Interviewer: The target is acylphosphatase-2 from Tetrapoda: MSALTKASGSLKSVDYEVFGRVQGVCFRMYTEEEARKLGVVGWVKNTSQGTVTGQVQGPEDKVNAMKSWLSKVGSPSSRIDRTKFSNEKEISKLDFSGFSTRY

The starting binder is: MENMSREERIERFYRRIERFERYIEAGVDDLEDDFDFMFRLIRKYGNPEVYRELKRAKRRYLRRR

Modelled complex:
């Protein structure tokens, strides 16, 4: 018999940029709602190039769930063409106290 | 298929309107299309009271721009 070892309690940080029809469909508001539901922190904003970008931090399993949402779900009526993740790393503490929309 | 009661849907709309108000307070200035989108959702799934509240929030947004 072997023990299953699970990664637990580690904090992750990842940056994201979402491409597609993602502005003007309350994507930022829905991103905040999902982040609060999952218990992750960070920020989201619209870019001048028509994308939605931001940062997500939290427990690894919750960050992975948020990455999935940002890649596959989005707000109602959005069309996500692709999502880019970068700077994914383990962190020792959260850099934000909540999840906010920036401009 | 998500089963959300009418009351839960209406409460969610009120929380979203509160979030629009916080965006306005924070100086977010690119909300026109987001407002239009939310009006469409409220016409389809909301009620006249929630619609009126979003309309009030949009008037506040337009005054602060």
């Amino acid at each position: 018999m072997s023990a299953l070892t699970k990664a637990s309690g580690s904090l992750k940080s990842v940056d994201y940029e979402v491409f597609g029809r993602v502005q003007g469909v309350c994507f930022r508001m829905y991103t905040e709602e999902e982040a609060r539901k999952l218990g992750v922190v960070g920020w989201v904003k619209n870019t001048s190039q028509g994308t939605v970008t931001g940062q997500v931090q939290g427990p690894e399993d919750k960050v992975n769930a948020m990455k999935s949402w940002l890649s596959k779900v989005g707000s109602p009526s959005s069309r996500i063409d692709r999502t880019k993740f970068s700077n994914e790393k383990e962190i020792s503490k959260l850099d934000f106290s909540g999840f906010s929309t920036r401009y | 298929m998500e089963n959300m009661s009418r009351e839960e849907r209406i409460e969610r709309f009120y929380r979203r309107i509160e979030r629009f108000e916080r965006y306005i307070e924070a100086g977010v200035d690119d909300l026109e299309d987001d407002f239009d989108f939310m009006f469409r959702l409220i016409r389809k799934y909301g009620n006249p009271e929630v619609y009126r509240e979003l309309k009030r929030a949009k008037r506040r947004y337009l005054r602060r721009r």

Designer: Every structure and binding outcome we discuss is a computational prediction, not a measurement.

Interviewer: The binder's loop residue D30 forms a salt bridge with target R28. Is binding impaired by D30->E?

Designer: Yes, severely, the prediction says. No reliable bound structure emerges. The charge is unchanged, so the extra length may be the problem.

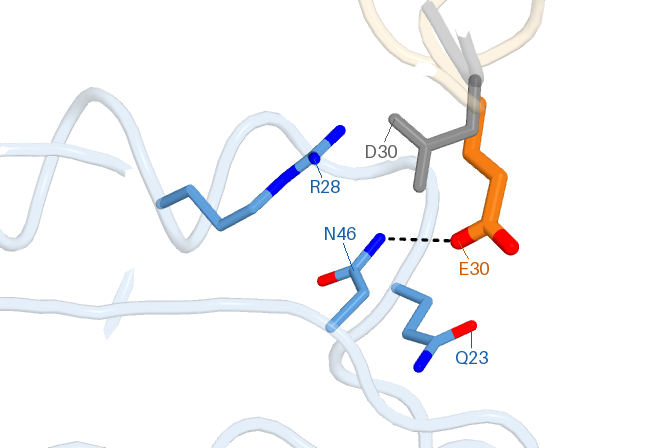
D30->E near target Q23, R28 and N46, with the old side chain gray, the new one orange and target residues blue. In every panel, a dashed line is a polar contact in that particular model; only those that persist from model to model count as bonds in the text.

Interviewer: Binder V28 rests against target Y103, while D34, in helix 2, pairs with target R28 and hydrogen-bonds to C26's backbone. Does V28->I + D34->G keep, gain or lose binding?

Designer: It likely loses a great deal, and its placement is uncertain. Glycine removes the carboxylate and may loosen the helix, though either edit could be responsible.

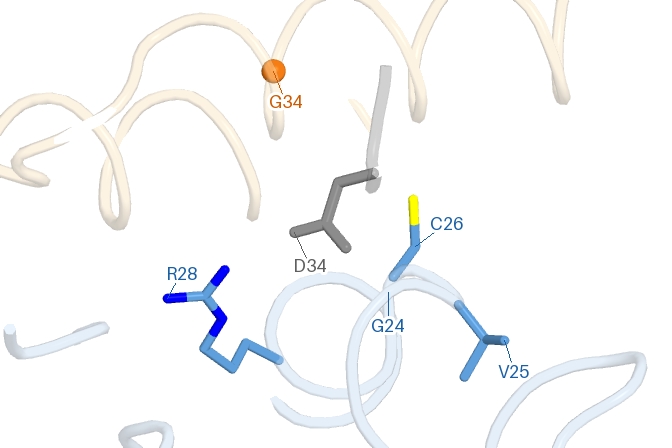
D34->G overlaid on the earlier pose, near target G24, V25, C26 and R28.

Interviewer: Binder A26 makes a backbone hydrogen bond with target Y103. What would you expect from A26->E + D34->E?

Designer: Expect much weaker binding, with no convincing pose. A longer acid may fit poorly against the target's backbone, but A26->E could also contribute.

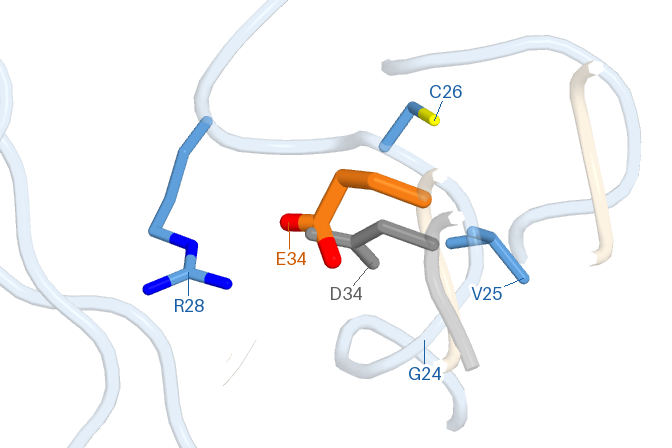
D34->E overlaid on the earlier pose, near target G24, V25, C26 and R28.

Interviewer: Binder Y23, in helix 1, lies against target M29 and hydrogen-bonds to E32 and T101. Would Y23->W + V28->F outcompete the best design so far?

Designer: No, it is predicted to lose badly, without settling into a clear position. Both side chains grow and the tyrosine hydroxyl disappears, so crowding or lost hydrogen bonds could explain it.

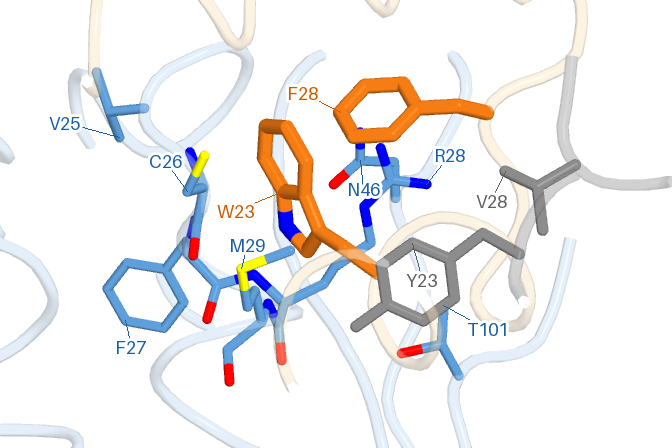
Y23->W + V28->F overlaid on the earlier pose, near target R28, M29, N46 and T101.

Interviewer: Binder F20 touches target M29, and M38 grazes C26 and M29. True or false: F20->M + M38->I binds less tightly.

Designer: True, as modelled. Neither new residue keeps a steady hold on the target. The binder shifts, its Y23 and L31 meeting target Y103 while its R16 leaves M29 and Y30. Which edit moves it is unclear.

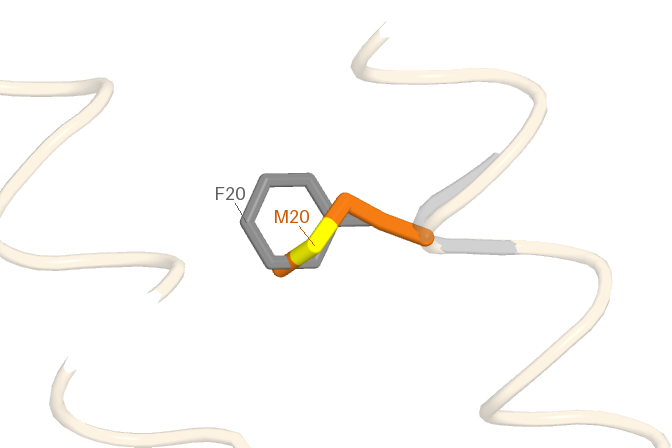
F20->M with the old binder overlaid on the new pose, and no target residue close enough to draw.

Interviewer: Binder F37, in helix 2, sits against target V25, C26, P76 and S77. Is F37->N worse at binding?

Designer: No, it is predicted to be far better, and becomes the best design so far. Asparagine stays against V25 and C26 and hydrogen-bonds to S77, while binder M38 settles onto C26. A compact polar group probably suits these loops better than a bulky ring.

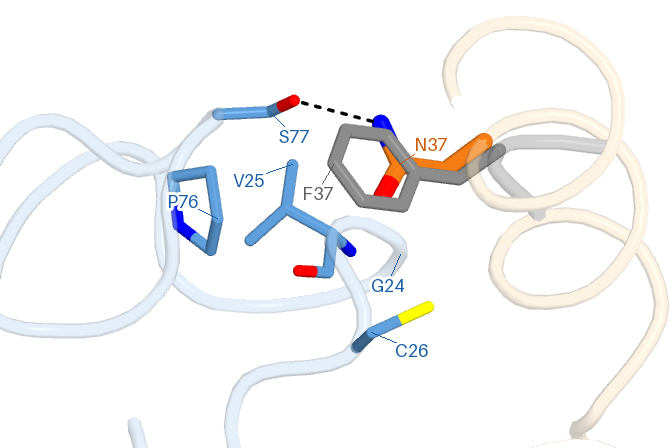
F37->N near target V25, C26, P76 and S77.

Interviewer: Binder R19, in helix 1, touches target M29 and pairs with E32, but lies near the positive R36. Does R19->E impair binding?

Designer: Yes, greatly, in the prediction. Glutamate pairs with R36 but now faces the negative E32, and binder R16 and D34 lose hydrogen bonds to target Y30 and G24. With both charges nearby, reversal seems to trade one repulsion for a costlier one.

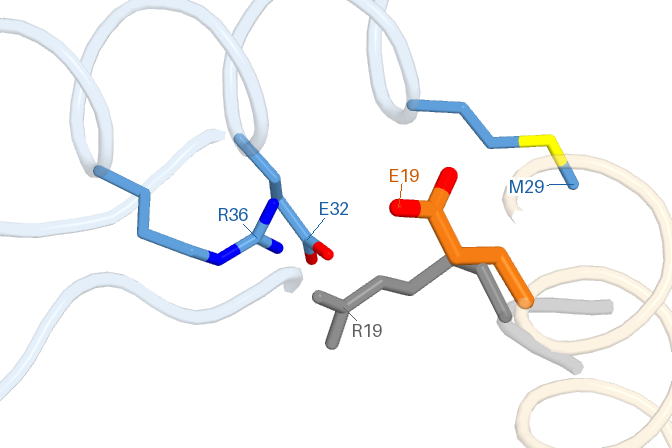
R19->E near target M29, E32 and R36.

Interviewer: Binder F39 has no steady target contact. Is R19->Y + F39->L expected to keep, gain or lose binding?

Designer: It likely gains, and we carry both edits forward. Tyrosine spreads over target M29, E32 and E33, while binder R15 and R22 pair with E33 and E32. A neutral ring plausibly covers this patch without repulsion. L39 stays off the interface, but an indirect contribution is possible.

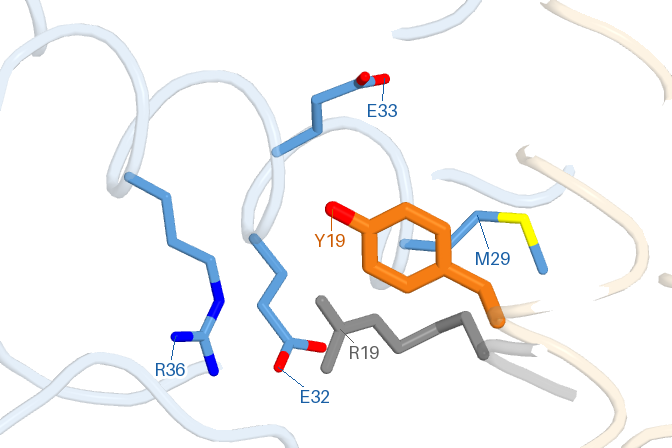
R19->Y near target M29, E32, E33 and R36.

Interviewer: Binder Y23 still engages target M29, E32 and T101, and loop residue G27 brushes Y103. What about Y23->Q + G27->F?

Designer: Expect far weaker binding, with no dependable pose. Glutamine lacks the ring's broad surface, and replacing glycine may strain the loop. Either could matter.

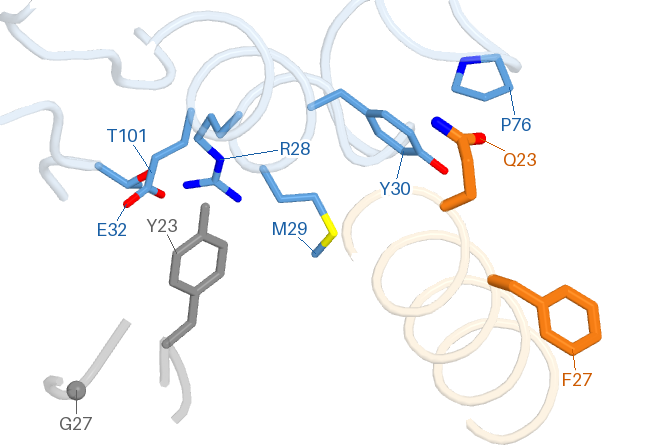
Y23->Q + G27->F overlaid on the earlier pose, near target M29, E32 and T101.

Interviewer: Binder F20 touches target M29, while D34 now hydrogen-bonds to the backbone of G24, V25 and C26 and pairs with R28. Would F20->I + D34->S outcompete the best design so far?

Designer: No, it would plausibly lose by a wide margin, and its placement is unresolved. Serine lacks aspartate's charge and reach, though isoleucine may share the blame.

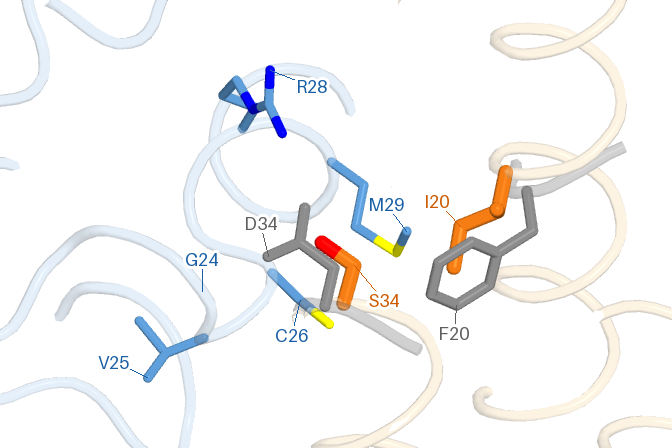
F20->I + D34->S overlaid on the earlier pose, near target G24, V25, C26, R28 and M29.

Interviewer: Binder Y19 covers target M29, E32 and E33, and N37 touches V25 and hydrogen-bonds to S77. True or false: Y19->I + N37->H binds less tightly.

Designer: True, much less tightly by prediction. Histidine keeps the S77 bond, but isoleucine reaches only M29, and binder R15 loses its salt bridge to E33. That suggests the missing ring matters, without clearing histidine.

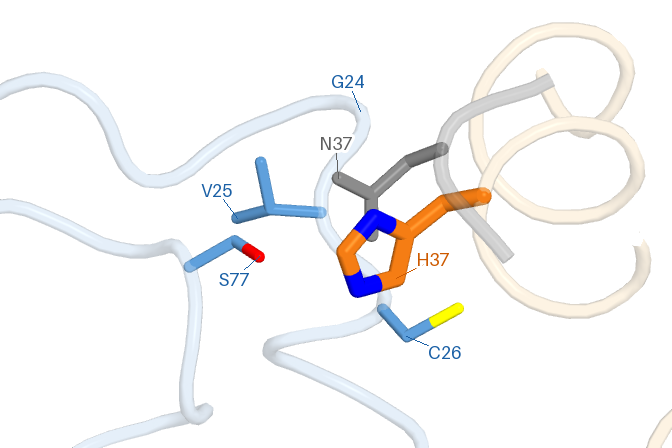
N37->H near target G24, V25, C26 and S77.

Interviewer: Binder L31 only skims target R28. Is Y19->R + L31->F worse than the best design so far?

Designer: Yes, far worse as computed, with no trustworthy pose. Arginine may revive the repulsion with target R36, but earlier designs dock with it, so the bulkier F31 is also suspect.

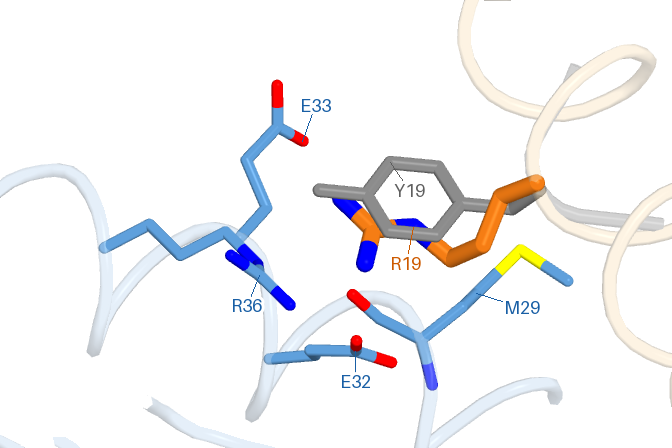
Y19->R overlaid on the earlier pose, near target M29, E32, E33 and R36.

Interviewer: Binder R12, in helix 1, makes no lasting target contact. Is binding impaired by R12->L?

Designer: No, predicted binding is about the same, so the edit is not kept. Leucine just grazes target Y30. Binder Y19 gains a hydrogen bond to E33 while R16 loses its salt bridge there, perhaps an even trade.

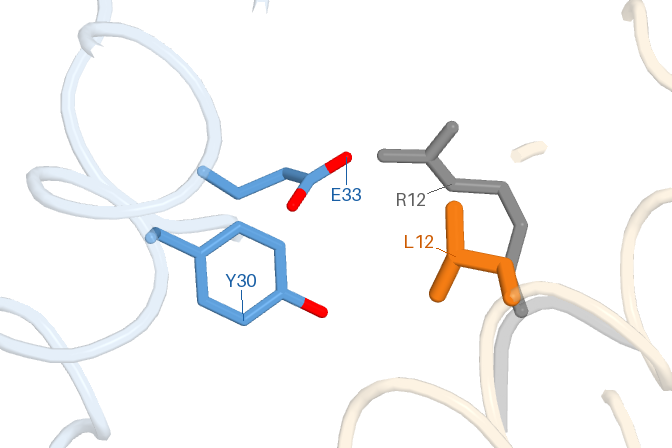
R12->L near target Y30 and E33.

Interviewer: Binder R16 lies on target M29 and Y30 and pairs with E33. Does R12->L + R16->L keep, gain or lose binding?

Designer: It likely gains, making this the best design so far. L16 retains the M29 and Y30 contacts, L12 and R15 rest against target E33, and Y19 hydrogen-bonds to it. Since R12->L alone changes little, R16->L seems responsible, possibly in partnership with it. Leucine probably suits that hydrophobic patch better than arginine.

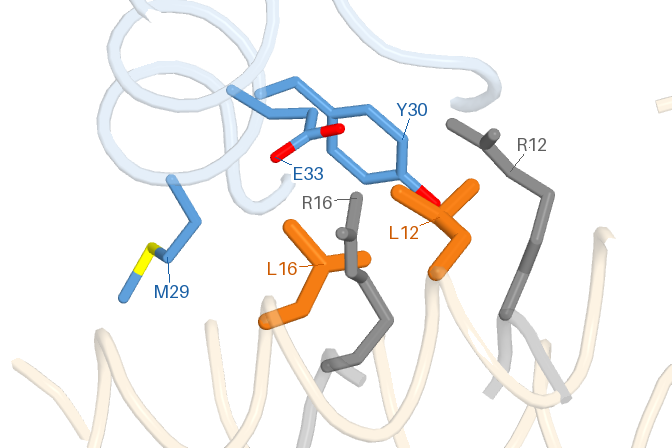
R12->L + R16->L near target M29, Y30 and E33.

Interviewer: Binder Y23 hydrogen-bonds to target E32 and R28's backbone, while D34 holds R28 and the backbone of V25 and C26. What would you expect from Y23->F + D34->A?

Designer: Expect much weaker binding, with no credible docked structure. Both edits strip away hydrogen-bonding groups, which probably matters, though their shares cannot be separated.

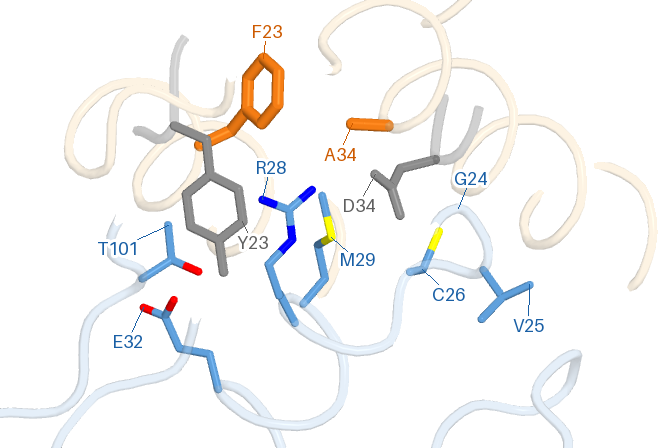
Y23->F + D34->A overlaid on the earlier pose, near target V25, C26, R28 and E32.

Interviewer: Binder F20 still touches target M29. Would F20->M alone outcompete the best design so far?

Designer: Plausibly not; they look evenly matched, so F20 stays. Methionine keeps the M29 contact, although binder M38 loses touch with Y30. This hints that M38->I drove the earlier paired loss, but the surrounding design has changed since.

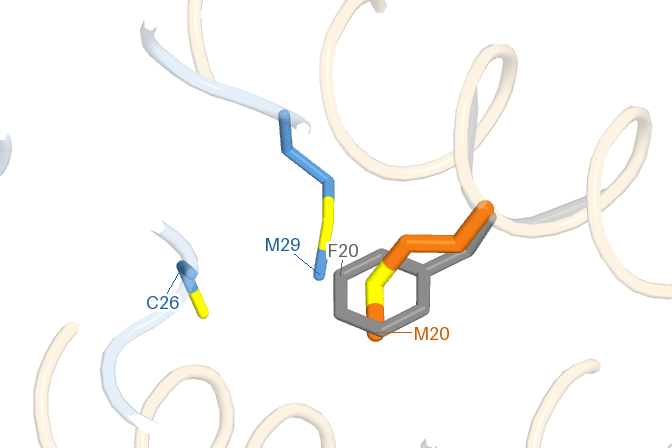
F20->M near target C26 and M29.

Interviewer: Which design comes out best overall?

Designer: The one carrying R12->L + R16->L + R19->Y + F37->N + F39->L. It is predicted to bind far better than the start, with a confidently modelled interface: MENMSREERIELFYRLIEYFERYIEAGVDDLEDDFDNMLRLIRKYGNPEVYRELKRAKRRYLRRR

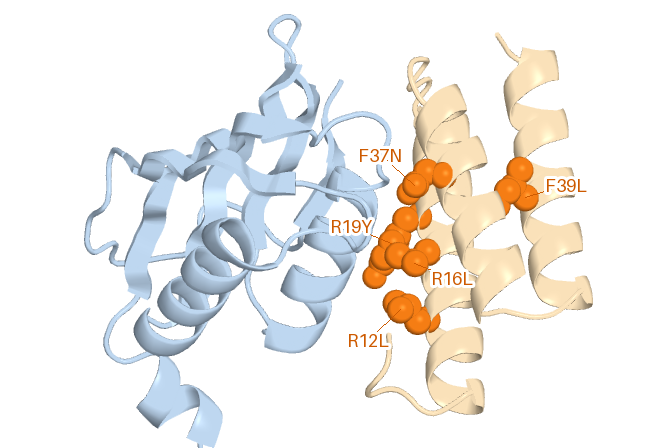
The final complex, with the target pale blue, the binder pale orange and side chains that differ from the start as orange spheres.

Interviewer: What does this target want from a binder?

Designer: On binder helix 1, the predictions favor hydrophobic side chains around target M29 and Y30: leucine at 16, supported by leucine at 12, and phenylalanine or methionine at 20. They favor tyrosines at 19 and 23, combining packing with hydrogen bonds to target E33 and E32, while binder R15 and R22 supply salt bridges to those acids.

In the binder's loop and helix 2, they favor aspartates at 30 and 34 facing target R28, with D34 also holding the backbone of V25 and C26. They prefer a compact polar asparagine at 37 beside target S77, and binder M38 adds packing on C26 and Y30.

They argue against glutamate at 19 or 30 and against restoring phenylalanine at 37. Every variant replacing binder Y23 or D34 also fares far worse in the predictions, though always alongside another edit, so both are best preserved.